# Minibinder substitutions against an elongation factor EFG domain

An arginine projects from a helix of the target, close to an exposed β-strand edge, offering both a charged tip and a long stem for other side chains to lean against. The target is an elongation factor EFG domain-containing protein from the Terrabacteria group, and the binder is an 84-residue minibinder. All structures here are generated by modelling, and all effects on binding are predicted from them rather than measured.

Target sequence: MSFEIASIQALKQGLKDAQPVLLEPVVSLHVKVPDSYTGEVISDLNVKRGRILGMTPDDGITQIDAEVPLAEIQRYAQDLRSVSHGKGTYTLEFNHYDQVPPNLEVKIIEDAKRDKLEEAA

Starting binder: HPYDPNKARLTVQFEDTPDGRRITIRIDYGKAPFEDRLMMFEYALGIVRNEVADAEGPWDVKPEFDKKKNTLIIILDIYKPDNQ

Predicted complex (target, then binder):
Amino acid sequence: MSFEIASIQALKQGLKDAQPVLLEPVVSLHVKVPDSYTGEVISDLNVKRGRILGMTPDDGITQIDAEVPLAEIQRYAQDLRSVSHGKGTYTLEFNHYDQVPPNLEVKIIEDAKRDKLEEAA
Amino acid sequence: HPYDPNKARLTVQFEDTPDGRRITIRIDYGKAPFEDRLMMFEYALGIVRNEVADAEGPWDVKPEFDKKKNTLIIILDIYKPDNQ
Repeated sequence: MSFEIASIQALKQGLKDAQPVLLEPVVSLHVKVPDSYTGEVISDLNVKRGRILGMTPDDGITQIDAEVPLAEIQRYAQDLRSVSHGKGTYTLEFNHYDQVPPNLEVKIIEDAKRDKLEEAA
Repeated sequence: HPYDPNKARLTVQFEDTPDGRRITIRIDYGKAPFEDRLMMFEYALGIVRNEVADAEGPWDVKPEFDKKKNTLIIILDIYKPDNQ
């Protein structure tokens, strides 16, 4: 994690100072699970600020298509394995940046300030 | 969903094995811009880090790059602890 990450962080701080909003990456997520697990997968994605775009059943397997913030799916390999009993698979691609919700934005800014203080210490 | 060669695509698969479990992470880089490729690679490293941190037994990671397909494949094996 190098110069490019530090440059991105500096740009985010400059945008916060001028227009106090943060952006976060949103990905297209495609989950394939046996039909019986679709409810648990959808429930989990809703908790992760996911937007369900559709479901496509195909011979006992359902594909669930969603848009979800990348920050919410950092542990999704573990989460999907748990809810699908190891029977799921997923694919993701970058979609777009979106504005971070205001209450979560405060937490992200506070975490970034704490990390800077720890580095200075 | 149809493959878009201008986007990096990451796929995660699970497999139970007699000795534990396997996670296969595949990144098709295509012709994606650097930012997309880096984002997917960093996400893949995050998966490996989290699975290894939670592993109760030995593990092994084998990255392979297929230059013809412009594809990175990471195979992570998590083994059951010996004698529990």

The binder's first strand pairs with the target's edge strand, binder Leu10 with target Leu92 and binder Val12 with target Tyr90. Alongside, the binder's helix sets Met39, Met40 and Tyr43 against a largely hydrophobic patch. The target's arginine, Arg81, meets binder Phe14, Arg21 and Glu51. Each candidate is made from, and compared with, the best design so far, called the parent.

## A8L

With A8L, computed binding goes down sharply. Binder Ala8 sits in the loop before the first strand and only grazes target Leu92, Glu93 and Phe94, and leucine does no more. Although binder Arg9 gains a salt bridge, other contacts disappear, including the hydrogen bond from binder Lys7 to the target's Phe94 backbone. The extra bulk may displace the loop.

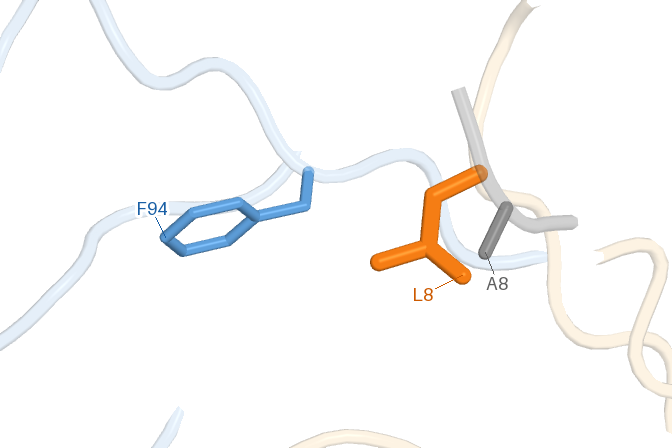
A8L near target Phe94, with the old side chain in gray, the new one in orange and the target in blue. Each close-up shows one of several predicted models, with close polar atoms joined by dashes; only those that persist from model to model count as bonds in the text.

## R21Y/P63V

R21Y/P63V is predicted to improve binding. On the binder's second strand, Arg21 holds a positive charge close to target Arg81. Tyrosine keeps the packing, removes the repulsion and adds a hydrogen bond to that arginine. Binder Arg9 also gains a salt bridge with target Glu93. Position 63, on the binder's third strand, has no lasting target contact as proline or valine, but the two substitutions' effects cannot be separated. Both are carried forward in the new parent.

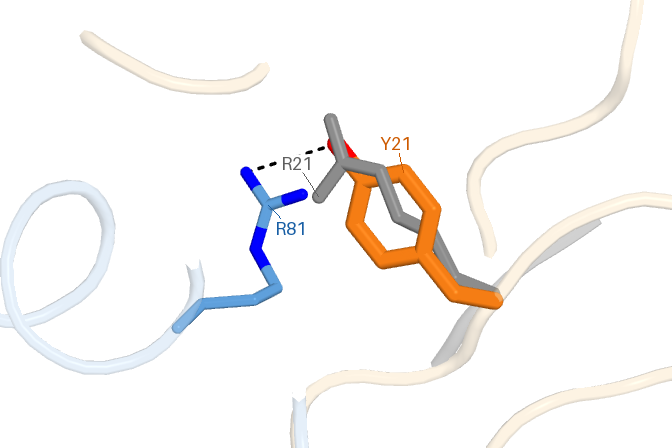
R21Y beside target Arg81.

## R9A/L10W

The R9A/L10W candidate is predicted to bind far worse. In the parent, binder Arg9 lies against target Thr91 and pairs with Glu93, while binder Leu10 rests on target Leu92. The candidate cannot be placed reliably on the target, so its contacts are unknown. Lost arginine contacts and crowding by tryptophan are both plausible causes.

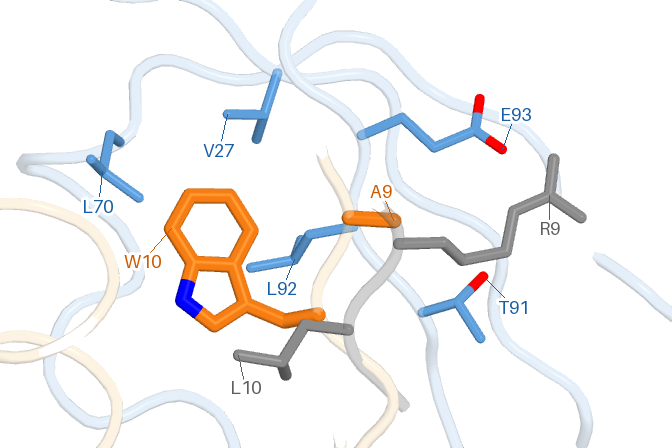
R9A/L10W with target Val27, Leu70, Thr91, Leu92 and Glu93.

## Y21F

Y21F leaves computed binding about the same. Without its hydroxyl, the binder's ring loses the hydrogen bond to target Arg81 but still lies against it, which suggests that the bond adds little. The parent keeps tyrosine.

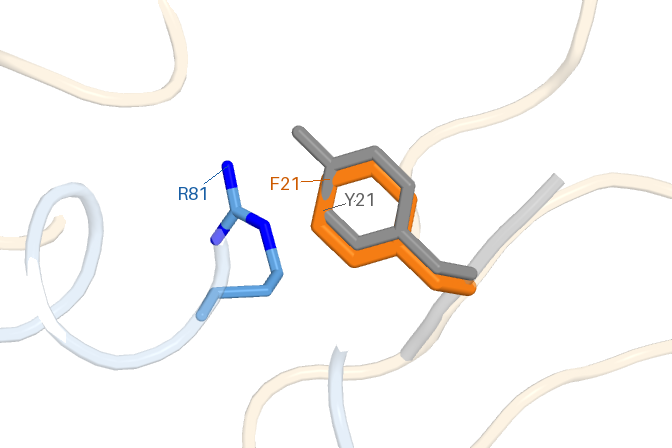
Y21F beside target Arg81.

## R9W/F14Q

The modelled interface holds roughly steady with R9W/F14Q. Binder Trp9 covers target Thr91 and Glu93 without the former salt bridge. Farther along the strand, binder Phe14 touches target Ala77, Leu80, Arg81 and Gly88, whereas glutamine keeps only Arg81 and hydrogen-bonds to it. The new contacts may offset the lost ones, and neither substitution is retained.

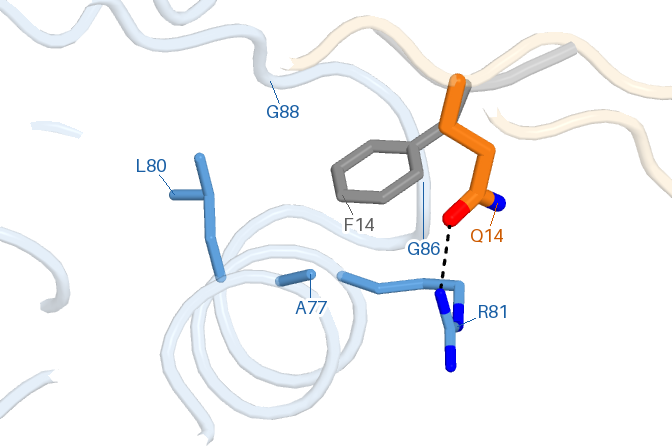
F14Q among target Ala77, Leu80, Arg81 and Gly88.

## A8L with Tyr21 and Val63 present

A8L, made on the current parent, is predicted to impair binding severely. Where alanine skims the target, binder Leu8 now rests against target Phe94 and forms a backbone hydrogen bond with it. On the binder's helix, however, Met40 leaves target Leu92 and Asp54 loses its salt bridge to target Arg75. Accommodating leucine may shift the binder, so that local gains cost contacts elsewhere.

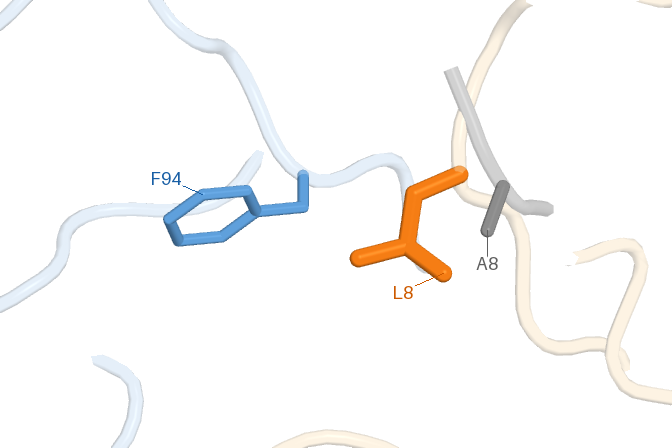
A8L near target Phe94.

## Y43L/E51L

With Y43L/E51L, the modelled interface deteriorates. Binder Tyr43 fits among target Leu70, Ile73, Gln74, Tyr90 and Leu92, hydrogen-bonding to Tyr90 and the Ile73 backbone. Leucine reaches only the target leucines and has no hydroxyl. Along the same helix, binder Leu51 touches target Ala77 and Gln78 but gives up the salt bridge to Arg81. Either substitution could contribute, though the tyrosine's loss removes more contacts.

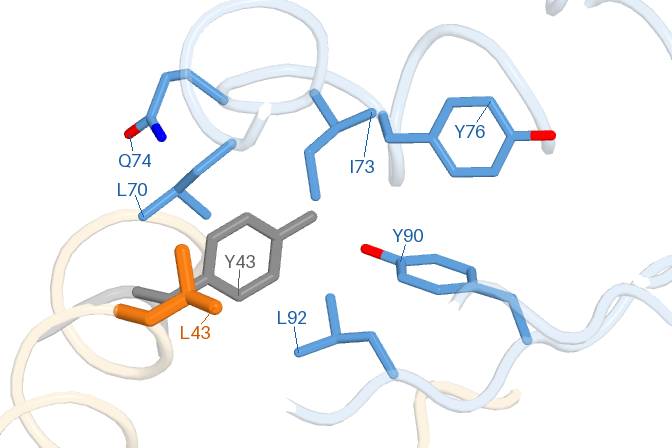
Y43L among target Leu70, Ile73, Gln74, Tyr90 and Leu92.

## F14V

F14V is predicted to bind about as well as the parent. The smaller valine keeps the same target neighbours and adds a backbone hydrogen bond to target Gly88, while binder Asp16 engages target Gly86 and Arg81. In exchange, binder Tyr21 and Glu51 lose their polar links to Arg81, and binder Ile47 leaves target Ala77. Longer strand pairing appears to balance these losses. Phe14 stays in the parent.

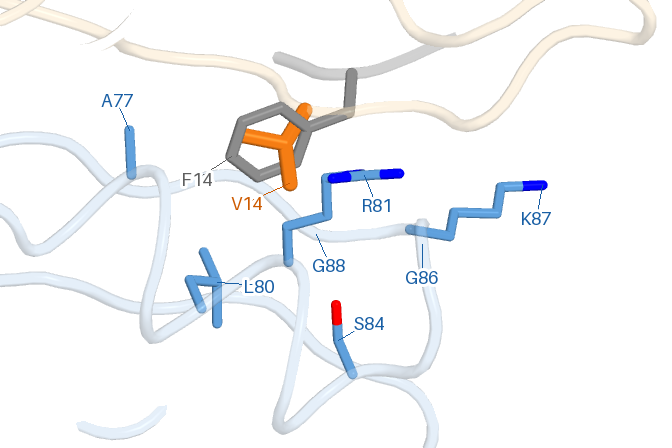
F14V among target Ala77, Leu80, Arg81, Gly86 and Gly88.

## E51D

Computed binding hardly moves with E51D. The shorter acid on the binder's helix still touches target Gln78 but no longer bridges to Arg81, which also loses its hydrogen bond from binder Tyr21. The salt bridge seems dispensable, perhaps because water competes for these charges. The parent is unchanged.

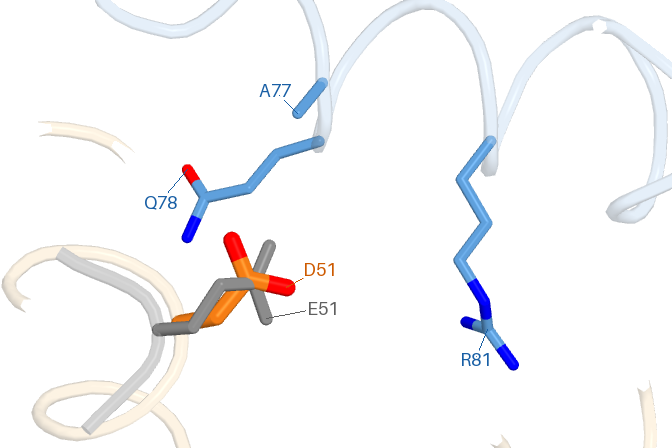
E51D with target Ala77, Gln78 and Arg81.

## V12L/Y43I

V12L/Y43I is predicted to impair binding. Binder Leu12 preserves the strand's backbone bonds and additionally reaches target Ala77. Binder Ile43, like leucine before it, retains only target Leu70 and Leu92 and loses the tyrosine's hydrogen bonds. The shared pattern suggests that an aliphatic side chain serves this partly polar pocket poorly, although neither candidate changes position 43 alone.

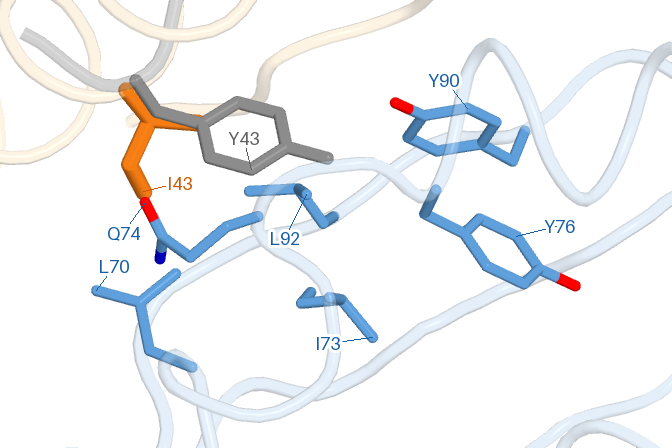
Y43I among target Leu70, Ile73, Gln74, Tyr90 and Leu92.

## A8V

Computed binding goes down with A8V. Like alanine, valine makes only glancing contact with the target strand. Neighbouring binder Arg9 loses its salt bridge to target Glu93, while binder Asp16 gains one to target Lys87. As with leucine, the likely problem is a loop that accommodates larger side chains badly.

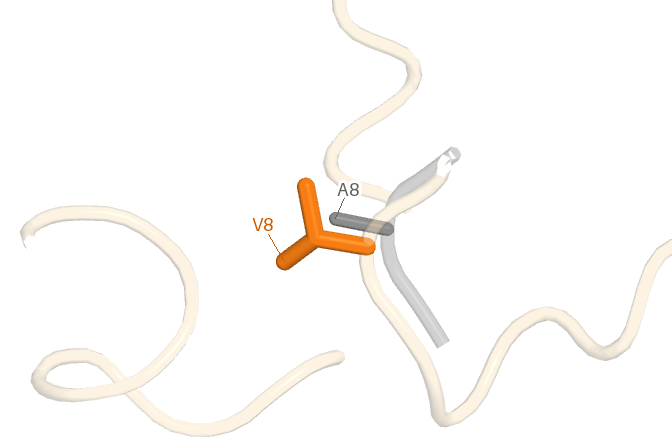
A8V, with no target residue near enough to be drawn.

## H1N

H1N makes little difference to computed binding. The binder's N-terminal histidine leans on target His30. Asparagine keeps that contact and adds hydrogen bonds to target His30 and Glu93. Such bonds may be worth little at a chain end, which is often mobile, and the substitution is not kept.

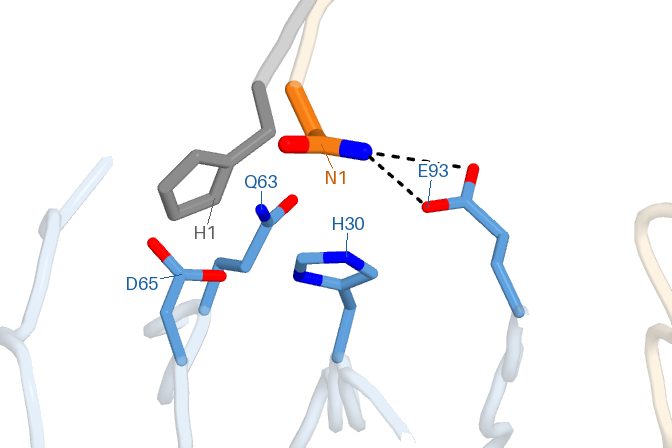
H1N with target His30, Gln63, Asp65 and Glu93.

## D36Q

With D36Q, the modelled interface improves. Asp36 on the binder's helix scarcely reaches target Phe94, whereas glutamine settles against it. Adjacent binder Glu35 also gains a hydrogen bond to target Tyr97. A longer, neutral side chain probably suits the aromatic surface better than a short, strongly hydrated acid. This candidate becomes the parent.

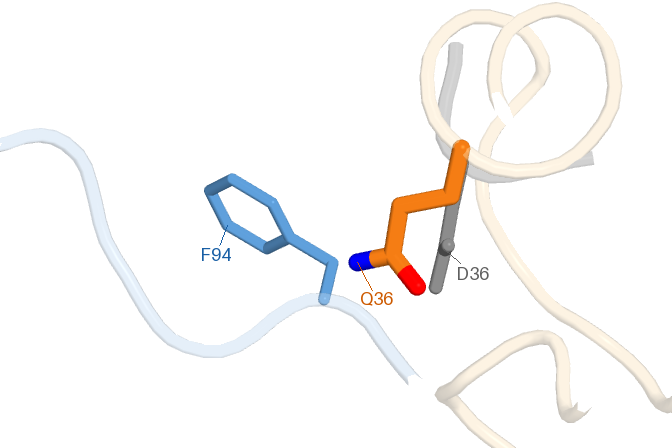
D36Q beside target Phe94.

## H1L/Y21K

H1L/Y21K is predicted to bind much like the parent, and is not adopted. Binder Leu1 stays against target His30 but loses histidine's hydrogen bond. Binder Lys21 still lies along target Arg81, with a like charge in place of a hydrogen bond. This tolerance cautions against explaining the R21Y/P63V gain by charge relief alone.

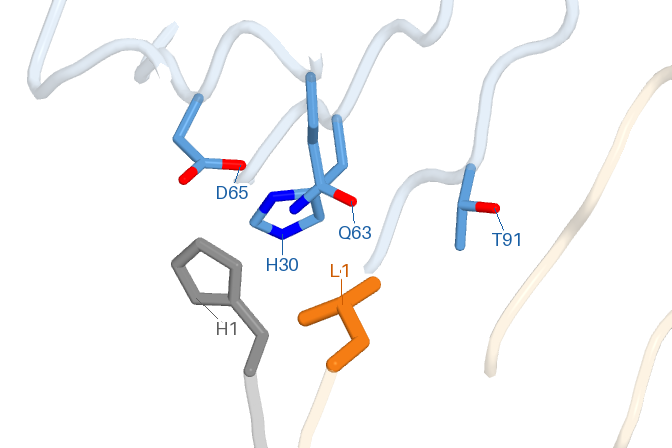
H1L with target His30, Gln63, Asp65 and Thr91.

## Q36R/E51D

The Q36R/E51D candidate is predicted to bind worse. Binder Arg36 still contacts target Phe94, and binder Asp51 trades the salt bridge with target Arg81 for a hydrogen bond to Gln78. Binder Lys7 also slips off target Glu93. Since E51D alone is neutral on the previous parent, suspicion falls on Q36R or the combination, but the contacts offer no clear explanation.

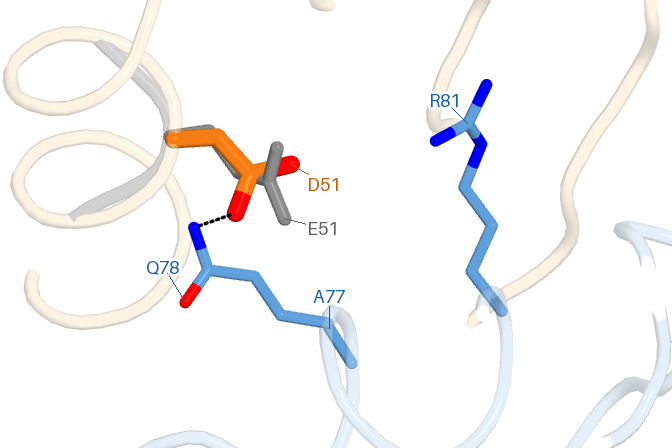
E51D with target Ala77, Gln78 and Arg81.

## H1N/N50D

With H1N/N50D, computed binding stays roughly level. Binder Asn1 reproduces histidine's contacts with target His30. On the binder's helix, Asp50 forms a salt bridge with target Arg75, replacing asparagine's packing there and a backbone hydrogen bond to target Gln78. The exchange looks even, and the parent stands.

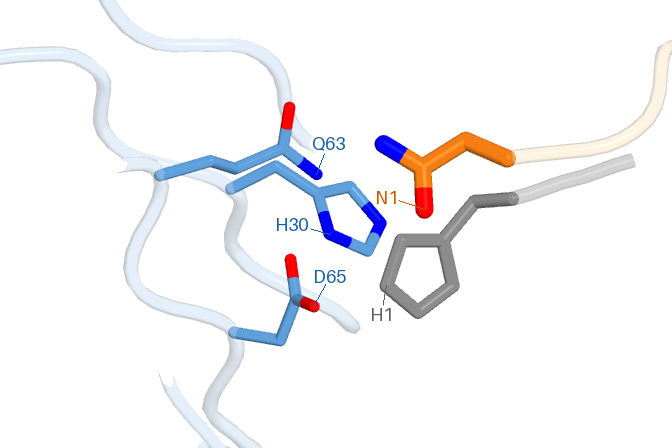
H1N with target His30, Gln63 and Asp65.

## A8E/L10A

The modelled interface deteriorates greatly with A8E/L10A. Binder Glu8 only brushes the target, and binder Ala10 keeps both backbone pairing and contact with target Leu92. Binder His1 leaves target His30, and binder Lys7 loses its bond to the target's Phe94 backbone. These losses echo the first A8L candidate and suggest a disturbed loop, though the smaller hydrophobic surface at position 10 may also matter.

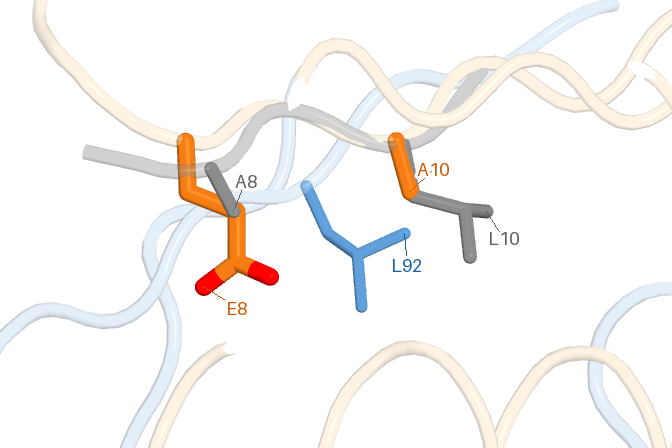
A8E/L10A near target Leu92.

## H1L/E51N

H1L/E51N has no clear effect on computed binding. Binder Leu1 touches target His30 and Thr91 without hydrogen bonding. Binder Asn51 remains against target Gln78 but cannot form a salt bridge with Arg81, again suggesting that this charge pair is optional. Neither substitution is carried forward.

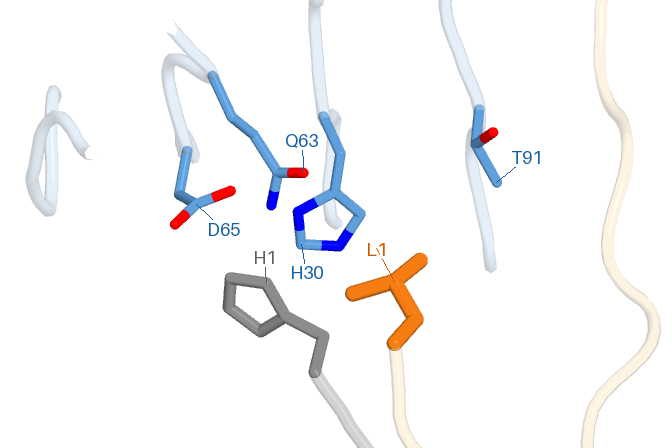
H1L with target His30, Gln63, Asp65 and Thr91.

## L10H

L10H is predicted to impair binding. Binder His10 keeps leucine's backbone pairing and packing with target Leu92, so the contacts alone do not explain the result. A polar, flat ring is presumably a poorer partner for that hydrophobic side chain.

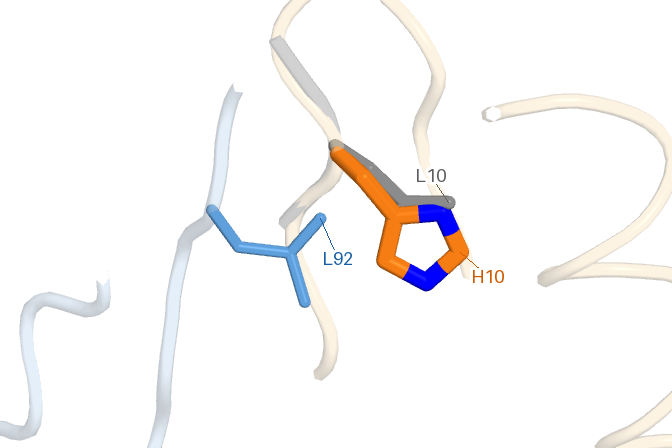
L10H beside target Leu92.

## The resulting design: R21Y/D36Q/P63V

The best design overall carries R21Y/D36Q/P63V. It is predicted to bind far better than the starting binder, and its interface is modelled with confidence.

Final binder: HPYDPNKARLTVQFEDTPDGYRITIRIDYGKAPFEQRLMMFEYALGIVRNEVADAEGPWDVKVEFDKKKNTLIIILDIYKPDNQ

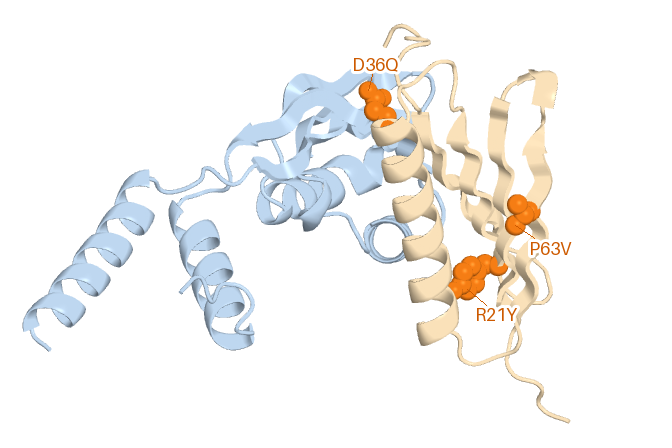
The final complex, with the target in pale blue, the binder in pale orange and the substituted side chains as orange spheres.

## What this target wants from a binder

The predictions favor a binder strand paired with target Tyr90 and Leu92 through positions 12 and 10, beside a helix that covers the adjoining hydrophobic patch. On the binder, they favor leucine at 10, a small alanine at 8, and neutral glutamine at 36 against target Phe94. Binder Tyr43 appears to anchor the helix with both ring and hydroxyl, though that evidence comes from paired substitutions. Tyrosine and phenylalanine serve about equally at binder position 21, facing target Arg81, with valine present at binder position 63.

Binder positions 1, 14, 50 and 51 appear more permissive, and added hydrogen bonds or salt bridges there bring no clear predicted gain. The modelled results argue against enlarging Ala8 or putting histidine at 10 and, less directly, against tryptophan or alanine at 10, arginine at 36 and aliphatic replacements for Tyr43.